The target is the Stress responsive A/B Barrel Domain from Aeromonadales.

Target sequence: MIKHVVMWKFKEGTEAQMNQFLDGLRGLVGQIEVLKSLEVGANINPKEKFSASLICEFDSMEDLNSYATDPRHVAVASICKDITLERVAVDFEE

Starting binder, a nanobody (VHH), numbered sequentially along its chain: DVQLQESGGGLVQAGGSLRLSCAASGSGERVFMRGWWRQAPGKEREFVARIIFGNSKYLADSVKGRFTISIDSAENTLALQMNRLKPEDTAVYYCFAISPDFYWGQGTQVTVSS

The predicted pose of the binder on its target:
Amino acid sequence: MIKHVVMWKFKEGTEAQMNQFLDGLRGLVGQIEVLKSLEVGANINPKEKFSASLICEFDSMEDLNSYATDPRHVAVASICKDITLERVAVDFEE
Amino acid sequence: DVQLQESGGGLVQAGGSLRLSCAASGSGERVFMRGWWRQAPGKEREFVARIIFGNSKYLADSVKGRFTISIDSAENTLALQMNRLKPEDTAVYYCFAISPDFYWGQGTQVTVSS
């Protein structure tokens, strides 16, 4: 089981567009078969600098790569393209 | 269900322009994002442009400054104005909508000759 963890920092004043992006990600569960689970949320701690984080699961790295290029995922990802300042990610096996 | 129909594709010389249209029909659901993909022969689908709620626009770097995305004031028609076309823009262009399900059209061929 592969865990895909992402964190984003978004431009100030873009909370509404960020929330559209996060809701779009939640909507991918059940549409993209290889996406086994997804949890995503906005940061609630004002001392931390990142705006949101995601954890999702795949059966293999091949499935993660298939998800990454799925047109539905690419469309949702486009929502945050013009508001993203930083993106970091870690993929690990559990 | 939302149904999408593209039009406006064709053959054009490099440096020329085309305007694609995408008519939306169907009952009931709120569409919160509309946009365009394209797929050239032997390549993966490439994101082109999108509008969220008809007001926030984003275009891919490869077309920024040359293409414009808009929604007609009647709000049933999404448009892609393509200027200064290059042979690299040759592809089938698909419109899409999210509501919260994904919908896309049959595609329209754009061919740019050198």
């Amino acid at each position: 089981m592969i865990k895909h963890v992402v964190m984003w920092k978004f431009k100030e004043g873009t909370e509404a567009q960020m929330n559209q992006f996060l809701d779009g990600l939640r909507g991918l569960v059940g549409q993209i078969e290889v996406l086994k689970s997804l949890e995503v949320g906005a940061n609630i701690n004002p001392k931390e600098k990142f705006s949101a984080s995601l954890i999702c699961e795949f059966d293999s790295m091949e499935d993660l790569n298939s998800y990454a290029t799925d047109p539905r995922h690419v469309a949702v990802a486009s929502i945050c393209k013009d508001i993203t300042l930083e993106r970091v990610a870690v993929d690990f096996e559990e | 269900d939302v149904q999408l129909q593209e039009s406006g594709g064709g053959l054009v010389q490099a440096g020329g322009s085309l305007r694609l249209s995408c008519a939306a029909s169907g009952s009931g659901e709120r569409v919160f994002m509309r946009g365009w993909w394209r797929q050239a022969p032997g390549k993966e689908r490439e994101f082109v442009a999108r509008i969220i709620f008809g007001n926030s626009k984003y275009l891919a770097d490869s077309v920024k400054g040359r293409f414009t995305i808009s929604i007609d004031s009647a709000e049933n028609t999404l448009a892609l104005q393509m200027n200064r076309l290059k042979p690299e823009d040759t592809a089938v262009y698909y419109c899409f909508a999210i509501s919260p399900d994904f919908y896309w059209g049959q595609g329209t061929q754009v061919t740019v000759s050198s």

All structures and binding effects described here are computed predictions, not measurements.

What happens when the binder receives Arg50Phe in CDR2?

Result: The edit is predicted to be very harmful, and the starting design remains the template, the best design so far. Arg50 hydrogen-bonds to the backbone of target Ser78 and Ile79 and forms a salt bridge with Asp82. Phenylalanine can supply neither interaction, which probably explains why the variant cannot be placed reliably on the target.

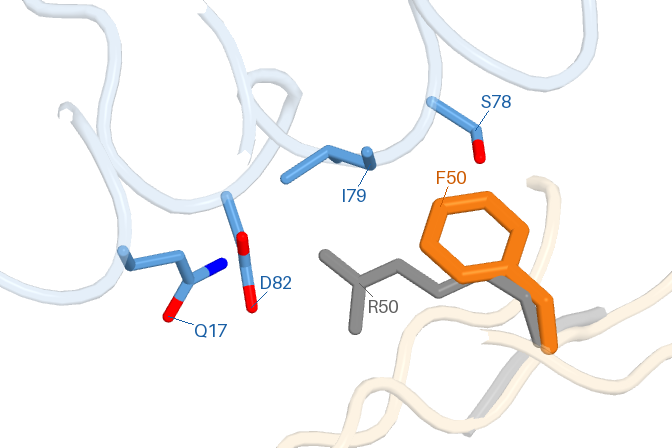
Arg50Phe is laid onto the earlier pose, with the old side chain gray, the new one orange, and target Gln17, Ser78, Ile79 and Asp82 blue. Throughout, dashed lines are the polar contacts of just the one model drawn; the text counts only contacts that most of the models share.

How does the template respond to Phe102Ser in CDR3?

Result: The modelled interface deteriorates sharply, so the edit is dropped. Phe102 rests against target Leu28, Gln31, Arg72 and Val76, whereas the serine variant finds no convincing binding position. A small polar side chain presumably leaves this largely nonpolar patch uncovered.

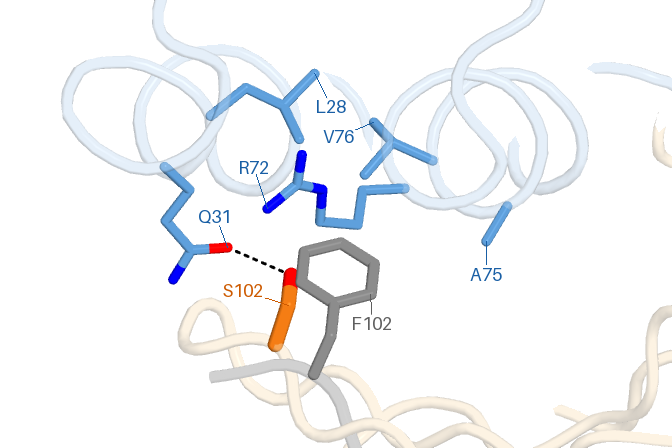
Phe102Ser is shown with target Leu28, Gln31, Arg72, Ala75 and Val76.

What does Ile98Phe do, also in CDR3?

Result: This step is predicted to be helpful, and the variant becomes the template. Isoleucine only grazes target Ala75 and Val76, while phenylalanine lies against Gly24, Gly27 and Val76. Nearby, the backbone of binder Pro100 gains a hydrogen bond to target Gln31, and binder Phe102 loses its packing against Leu28 and Gln31. The benefit may come from a side-chain shape better suited to this spot, or from the loop settling differently.

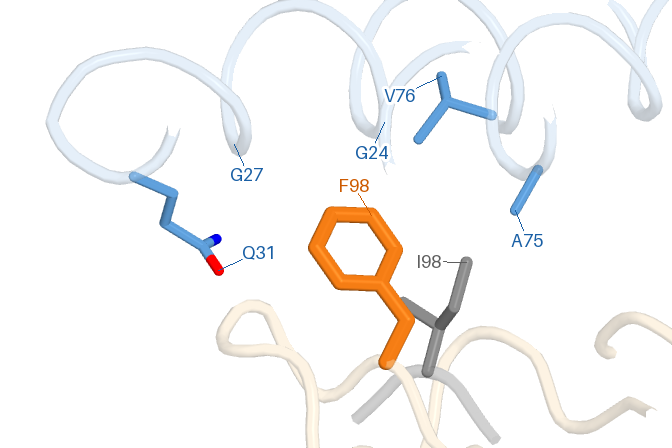
Ile98Phe is shown with target Gly24, Gly27, Gln31, Ala75 and Val76.

What follows from Tyr58Thr in CDR2?

Result: The prediction is a large loss, and Tyr58 stays. Its ring lies against target Lys81 and Asp82, at the end of a helix. Threonine is probably too short to cover that surface, though the variant's placement is too uncertain to show its contacts.

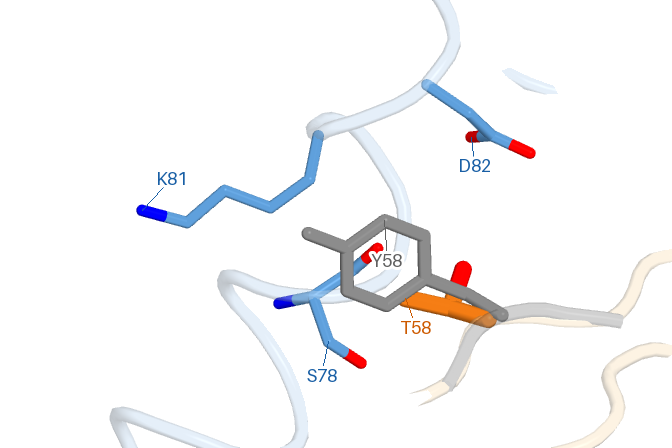
Tyr58Thr is laid onto the earlier pose beside target Ser78, Lys81 and Asp82.

How does Phe102Ile fare in CDR3?

Result: It is predicted to be harmful and is not kept. In the current template, Phe102 contacts target Arg72, Ala75 and Val76, and its backbone hydrogen-bonds to Gln31. Isoleucine retains only the Arg72 contact, and binder Pro100 also loses its bond to Gln31. Being hydrophobic seems insufficient here without the ring's reach and flat shape.

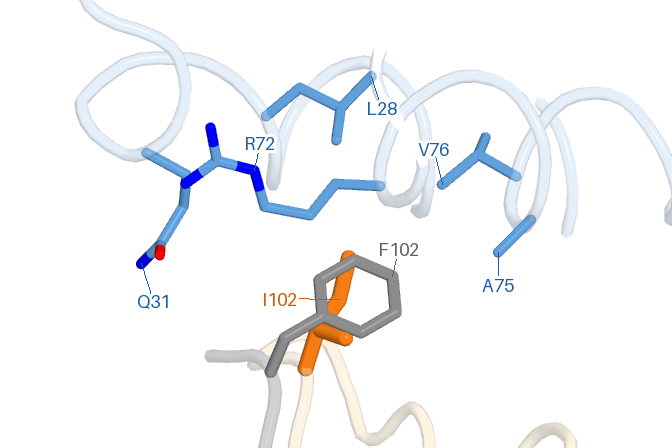
Phe102Ile is shown with target Leu28, Gln31, Arg72, Ala75 and Val76.

What is the effect of Phe98Leu in the same loop?

Result: The edit is predicted to be harmless but brings no gain, so the template keeps Phe98. Leucine gives up the contacts with target Gly24 and Gly27 and only brushes Val76. Covering the glycines therefore cannot by itself explain the earlier gain from phenylalanine. One possibility is that this position prefers a side chain that, unlike isoleucine, does not branch right beside the backbone.

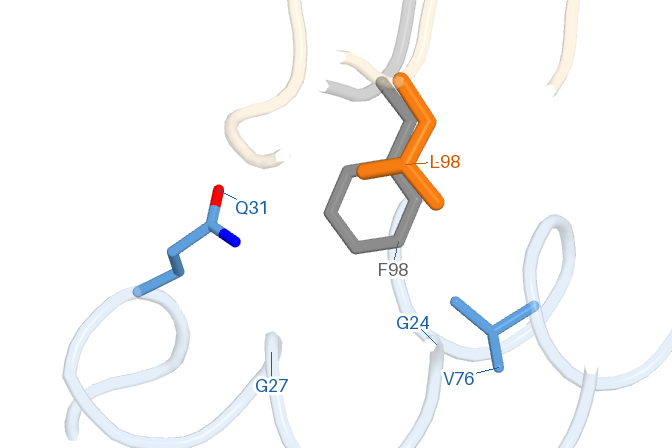
Phe98Leu is shown with target Gly24, Gly27, Gln31 and Val76.

What comes of adding a hydroxyl group in CDR2 through Phe53Tyr?

Result: The modelled interface holds about level, and the template is unchanged. Both residues hydrogen-bond to target Gln20 through their backbone, an interaction that needs no hydroxyl on the ring.

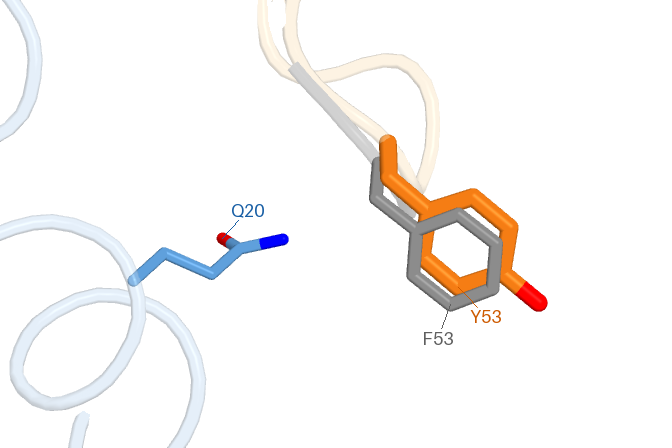
Phe53Tyr is shown with target Gln20.

And what does the same addition do in CDR3, as Phe102Tyr?

Result: Here it is predicted to be very harmful, and phenylalanine is retained. The original ring sits against target Arg72, Ala75 and Val76, but no dependable arrangement emerges with tyrosine. The site may lack either room or a hydrogen-bond partner for the hydroxyl. Together with the serine and isoleucine steps, this suggests a close fit around a plain aromatic ring.

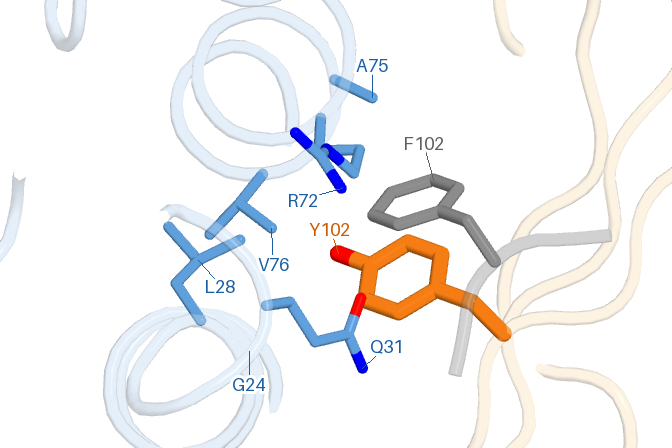
Phe102Tyr is shown with target Gly24, Leu28, Gln31, Arg72, Ala75 and Val76.

How does Asp101Pro in CDR3 affect the design?

Result: The modelled interface improves, and the edit enters the template. Old and new residues alike make only marginal contact with target Gln31, and binder Pro100 loses its backbone hydrogen bond to that residue, so the contacts do not explain the gain. Proline may steady the loop in a useful shape, and removing the charge could also contribute.

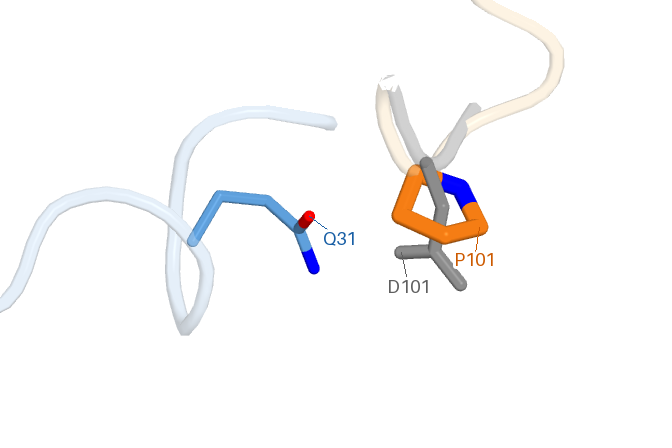
Asp101Pro is shown with target Gln31.

What happens with Tyr58Gln in CDR2?

Result: This step is predicted to be strongly harmful and is discarded. Tyr58 now lies against target Ser78, Lys81 and Asp82, while the glutamine variant has no trustworthy placement. Threonine and glutamine can both form hydrogen bonds, so what they lack is probably the broad ring.

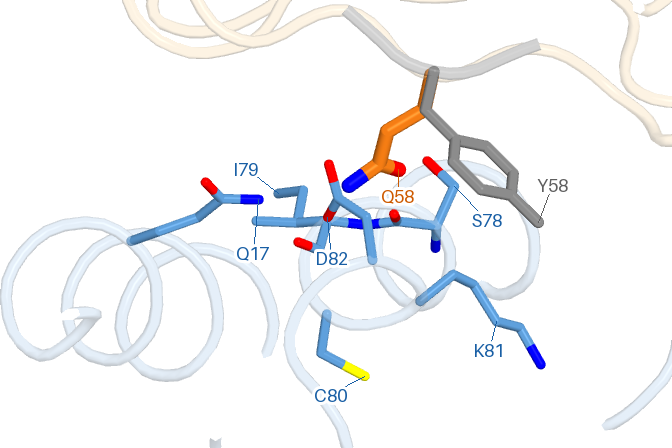
Tyr58Gln is laid onto the earlier pose near target residues including Ser78, Lys81 and Asp82.

What does Phe32Lys do in CDR1?

Result: It is predicted to be helpful and is carried into the template. Phenylalanine contacts target Gln20, Gly24 and Ile79, whereas lysine just reaches Asp23, so packing does not account for the improvement. A positive charge near that acidic target residue may be favorable, although no salt bridge is modelled.

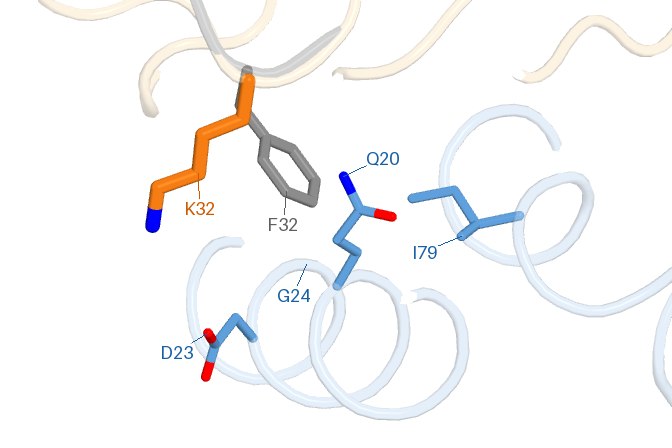
Phe32Lys is shown with target Gln20, Asp23, Gly24 and Ile79.

How does the template take Ser56Asn in CDR2?

Result: The predicted effect is neutral, and Ser56 remains. Asparagine preserves serine's hydrogen bond to target Gln17. Elsewhere, a backbone hydrogen bond to target Gln20 passes from binder Phe53 to Lys32, and Phe53 settles against target Ala16 and Gln17. Either small polar residue appears able to serve here.

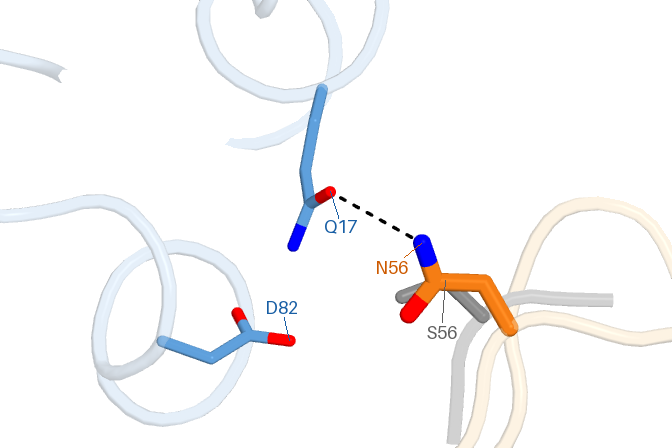
Ser56Asn is shown with target Gln17 and Asp82.

What about Ser56Pro at the same position?

Result: The modelled interface deteriorates, and the edit is set aside. Proline loses the hydrogen bond to target Gln17 and only skims that residue and Asp82. Binder Arg50 also loses its bond to the target's Ile79 backbone, and binder Ile52 its contact with Gln17. New contacts from binder Asn55 to target Gln17 and Gln20 apparently do not compensate. Besides lacking a polar side chain, proline may distort this loop.

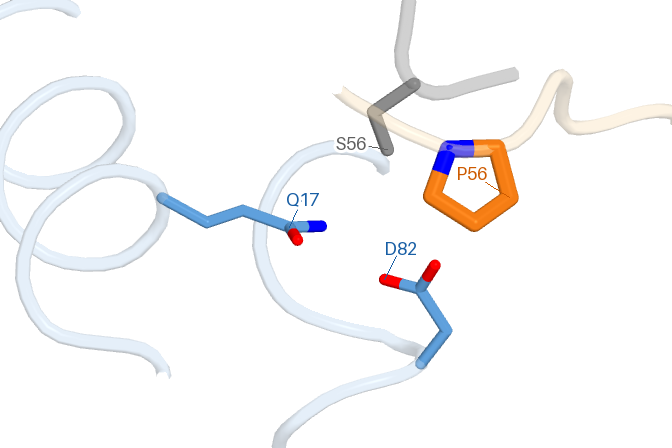
Ser56Pro is shown with target Gln17 and Asp82.

What changes with Pro101Gln in CDR3?

Result: Glutamine is predicted to be harmful, so Pro101 stays. Proline touches target Gln31 in the current template, and so does its replacement. Binder Pro100 regains its backbone bond to Gln31 and binder Trp104 gains contact with target Arg72, while binder Phe98 loses contact with target Gly27. A decline despite the added contacts fits the idea that proline helps by restraining the backbone, which neither aspartate nor glutamine does.

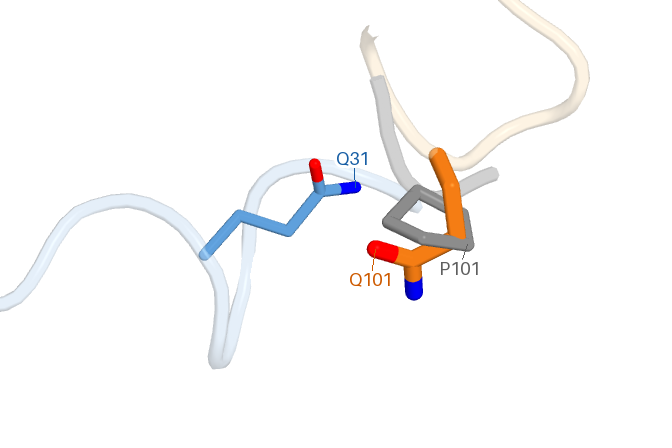
Pro101Gln is shown with target Gln31.

How does Ile52Pro fare in CDR2?

Result: The modelled interface deteriorates severely, and the template keeps isoleucine. Ile52 nestles against target Gln17, Gln20 and Ile79, while proline makes no consistent contact. Binder Arg50 loses its bond to the Ile79 backbone and its salt bridge with target Asp82, and binder Phe102 loses its backbone bond to target Gln31. Binder Phe53 and Ser56 gain contacts with Gln20 and Asp82, respectively. Such widespread changes suggest that proline reshapes CDR2 as well as removing hydrophobic contact.

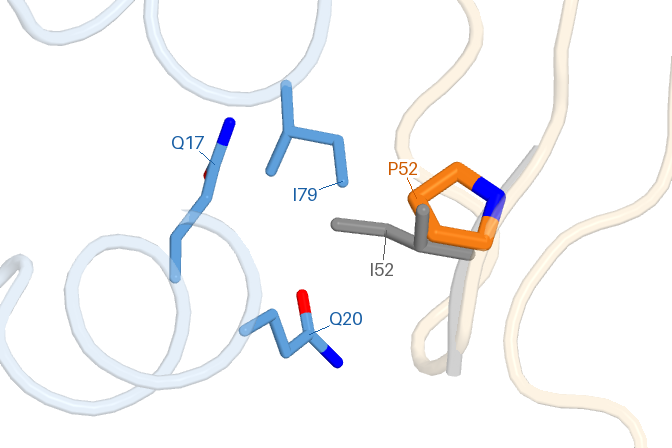
Ile52Pro is shown with target Gln17, Gln20 and Ile79.

What is the effect of Lys57Arg in CDR2?

Result: It is predicted to be harmless, with no advantage, and is not adopted. Both side chains are positively charged and make only glancing contact with target Asp82, so the target probably encounters little difference.

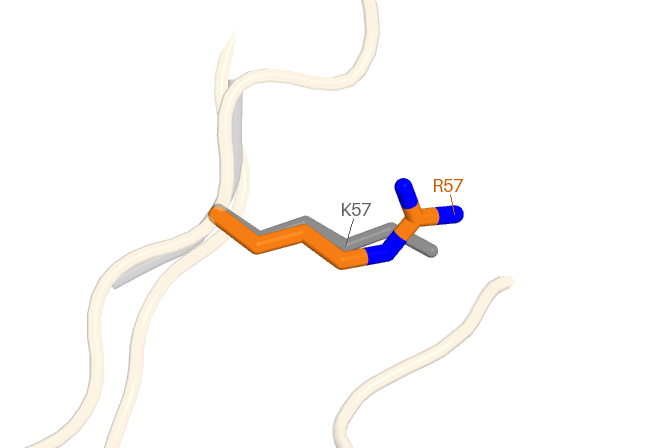
Lys57Arg is shown with no target residue close enough to be drawn.

What does Met33Val do in CDR1?

Result: The edit is predicted to be harmful, and methionine is kept. Met33 spans target Ala75, Val76 and Ile79, but valine reaches only Ile79. Binder Trp37, Phe47 and Pro101 also lose their respective contacts with target Arg72, Ala75 and Gln31. A long, flexible side chain seems to follow this nonpolar helix face better than a short, branched one.

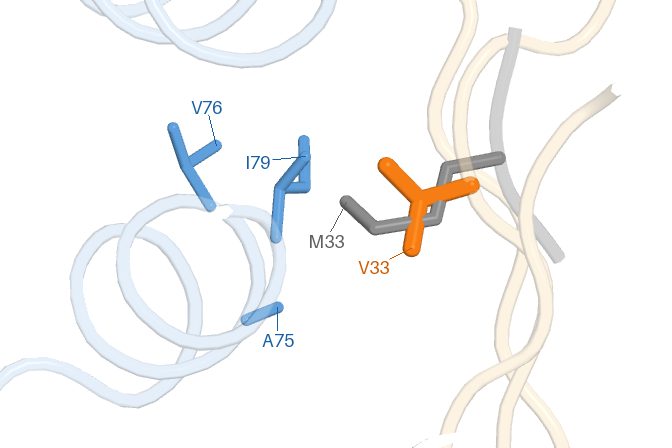
Met33Val is shown with target Ala75, Val76 and Ile79.

The best design overall carries Ile98Phe, Asp101Pro and Phe32Lys. It is predicted to be far better than the starting binder, with moderate confidence in the modelled interface.

Final sequence: DVQLQESGGGLVQAGGSLRLSCAASGSGERVKMRGWWRQAPGKEREFVARIIFGNSKYLADSVKGRFTISIDSAENTLALQMNRLKPEDTAVYYCFAFSPPFYWGQGTQVTVSS

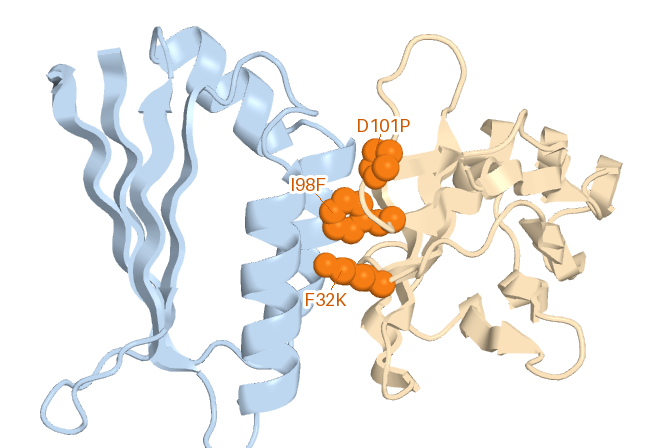
The whole final complex is shown with the target pale blue, the binder pale orange, and the side chains that differ from the start as orange spheres.

The predictions favor a binder that covers the target's helical stretch from Pro71 to Lys81 with nonpolar side chains and meets its end with polar interactions. Binder position 33 suits a long, flexible methionine, and position 102 an unmodified phenylalanine ring. Arg50 supplies hydrogen bonds to the target backbone and a positive charge for Asp82, with the binder's aromatic Tyr58 and hydrophobic Ile52 alongside. Binder Trp37, Arg45, Phe47 and Phe96 also line this stretch, though no step tests them.

Around that core, the predictions favor phenylalanine or leucine at binder position 98, proline at 101, lysine over phenylalanine at 32, and a small hydrogen-bonding residue at 56 facing target Gln17. Conservative edits at binder positions 53 and 57 make little difference. The predictions argue against replacing Arg50 with a nonpolar ring, removing the ring at 58, shrinking Phe102 or adding a hydroxyl to it, shortening Met33 to valine, and placing proline at 52 or 56.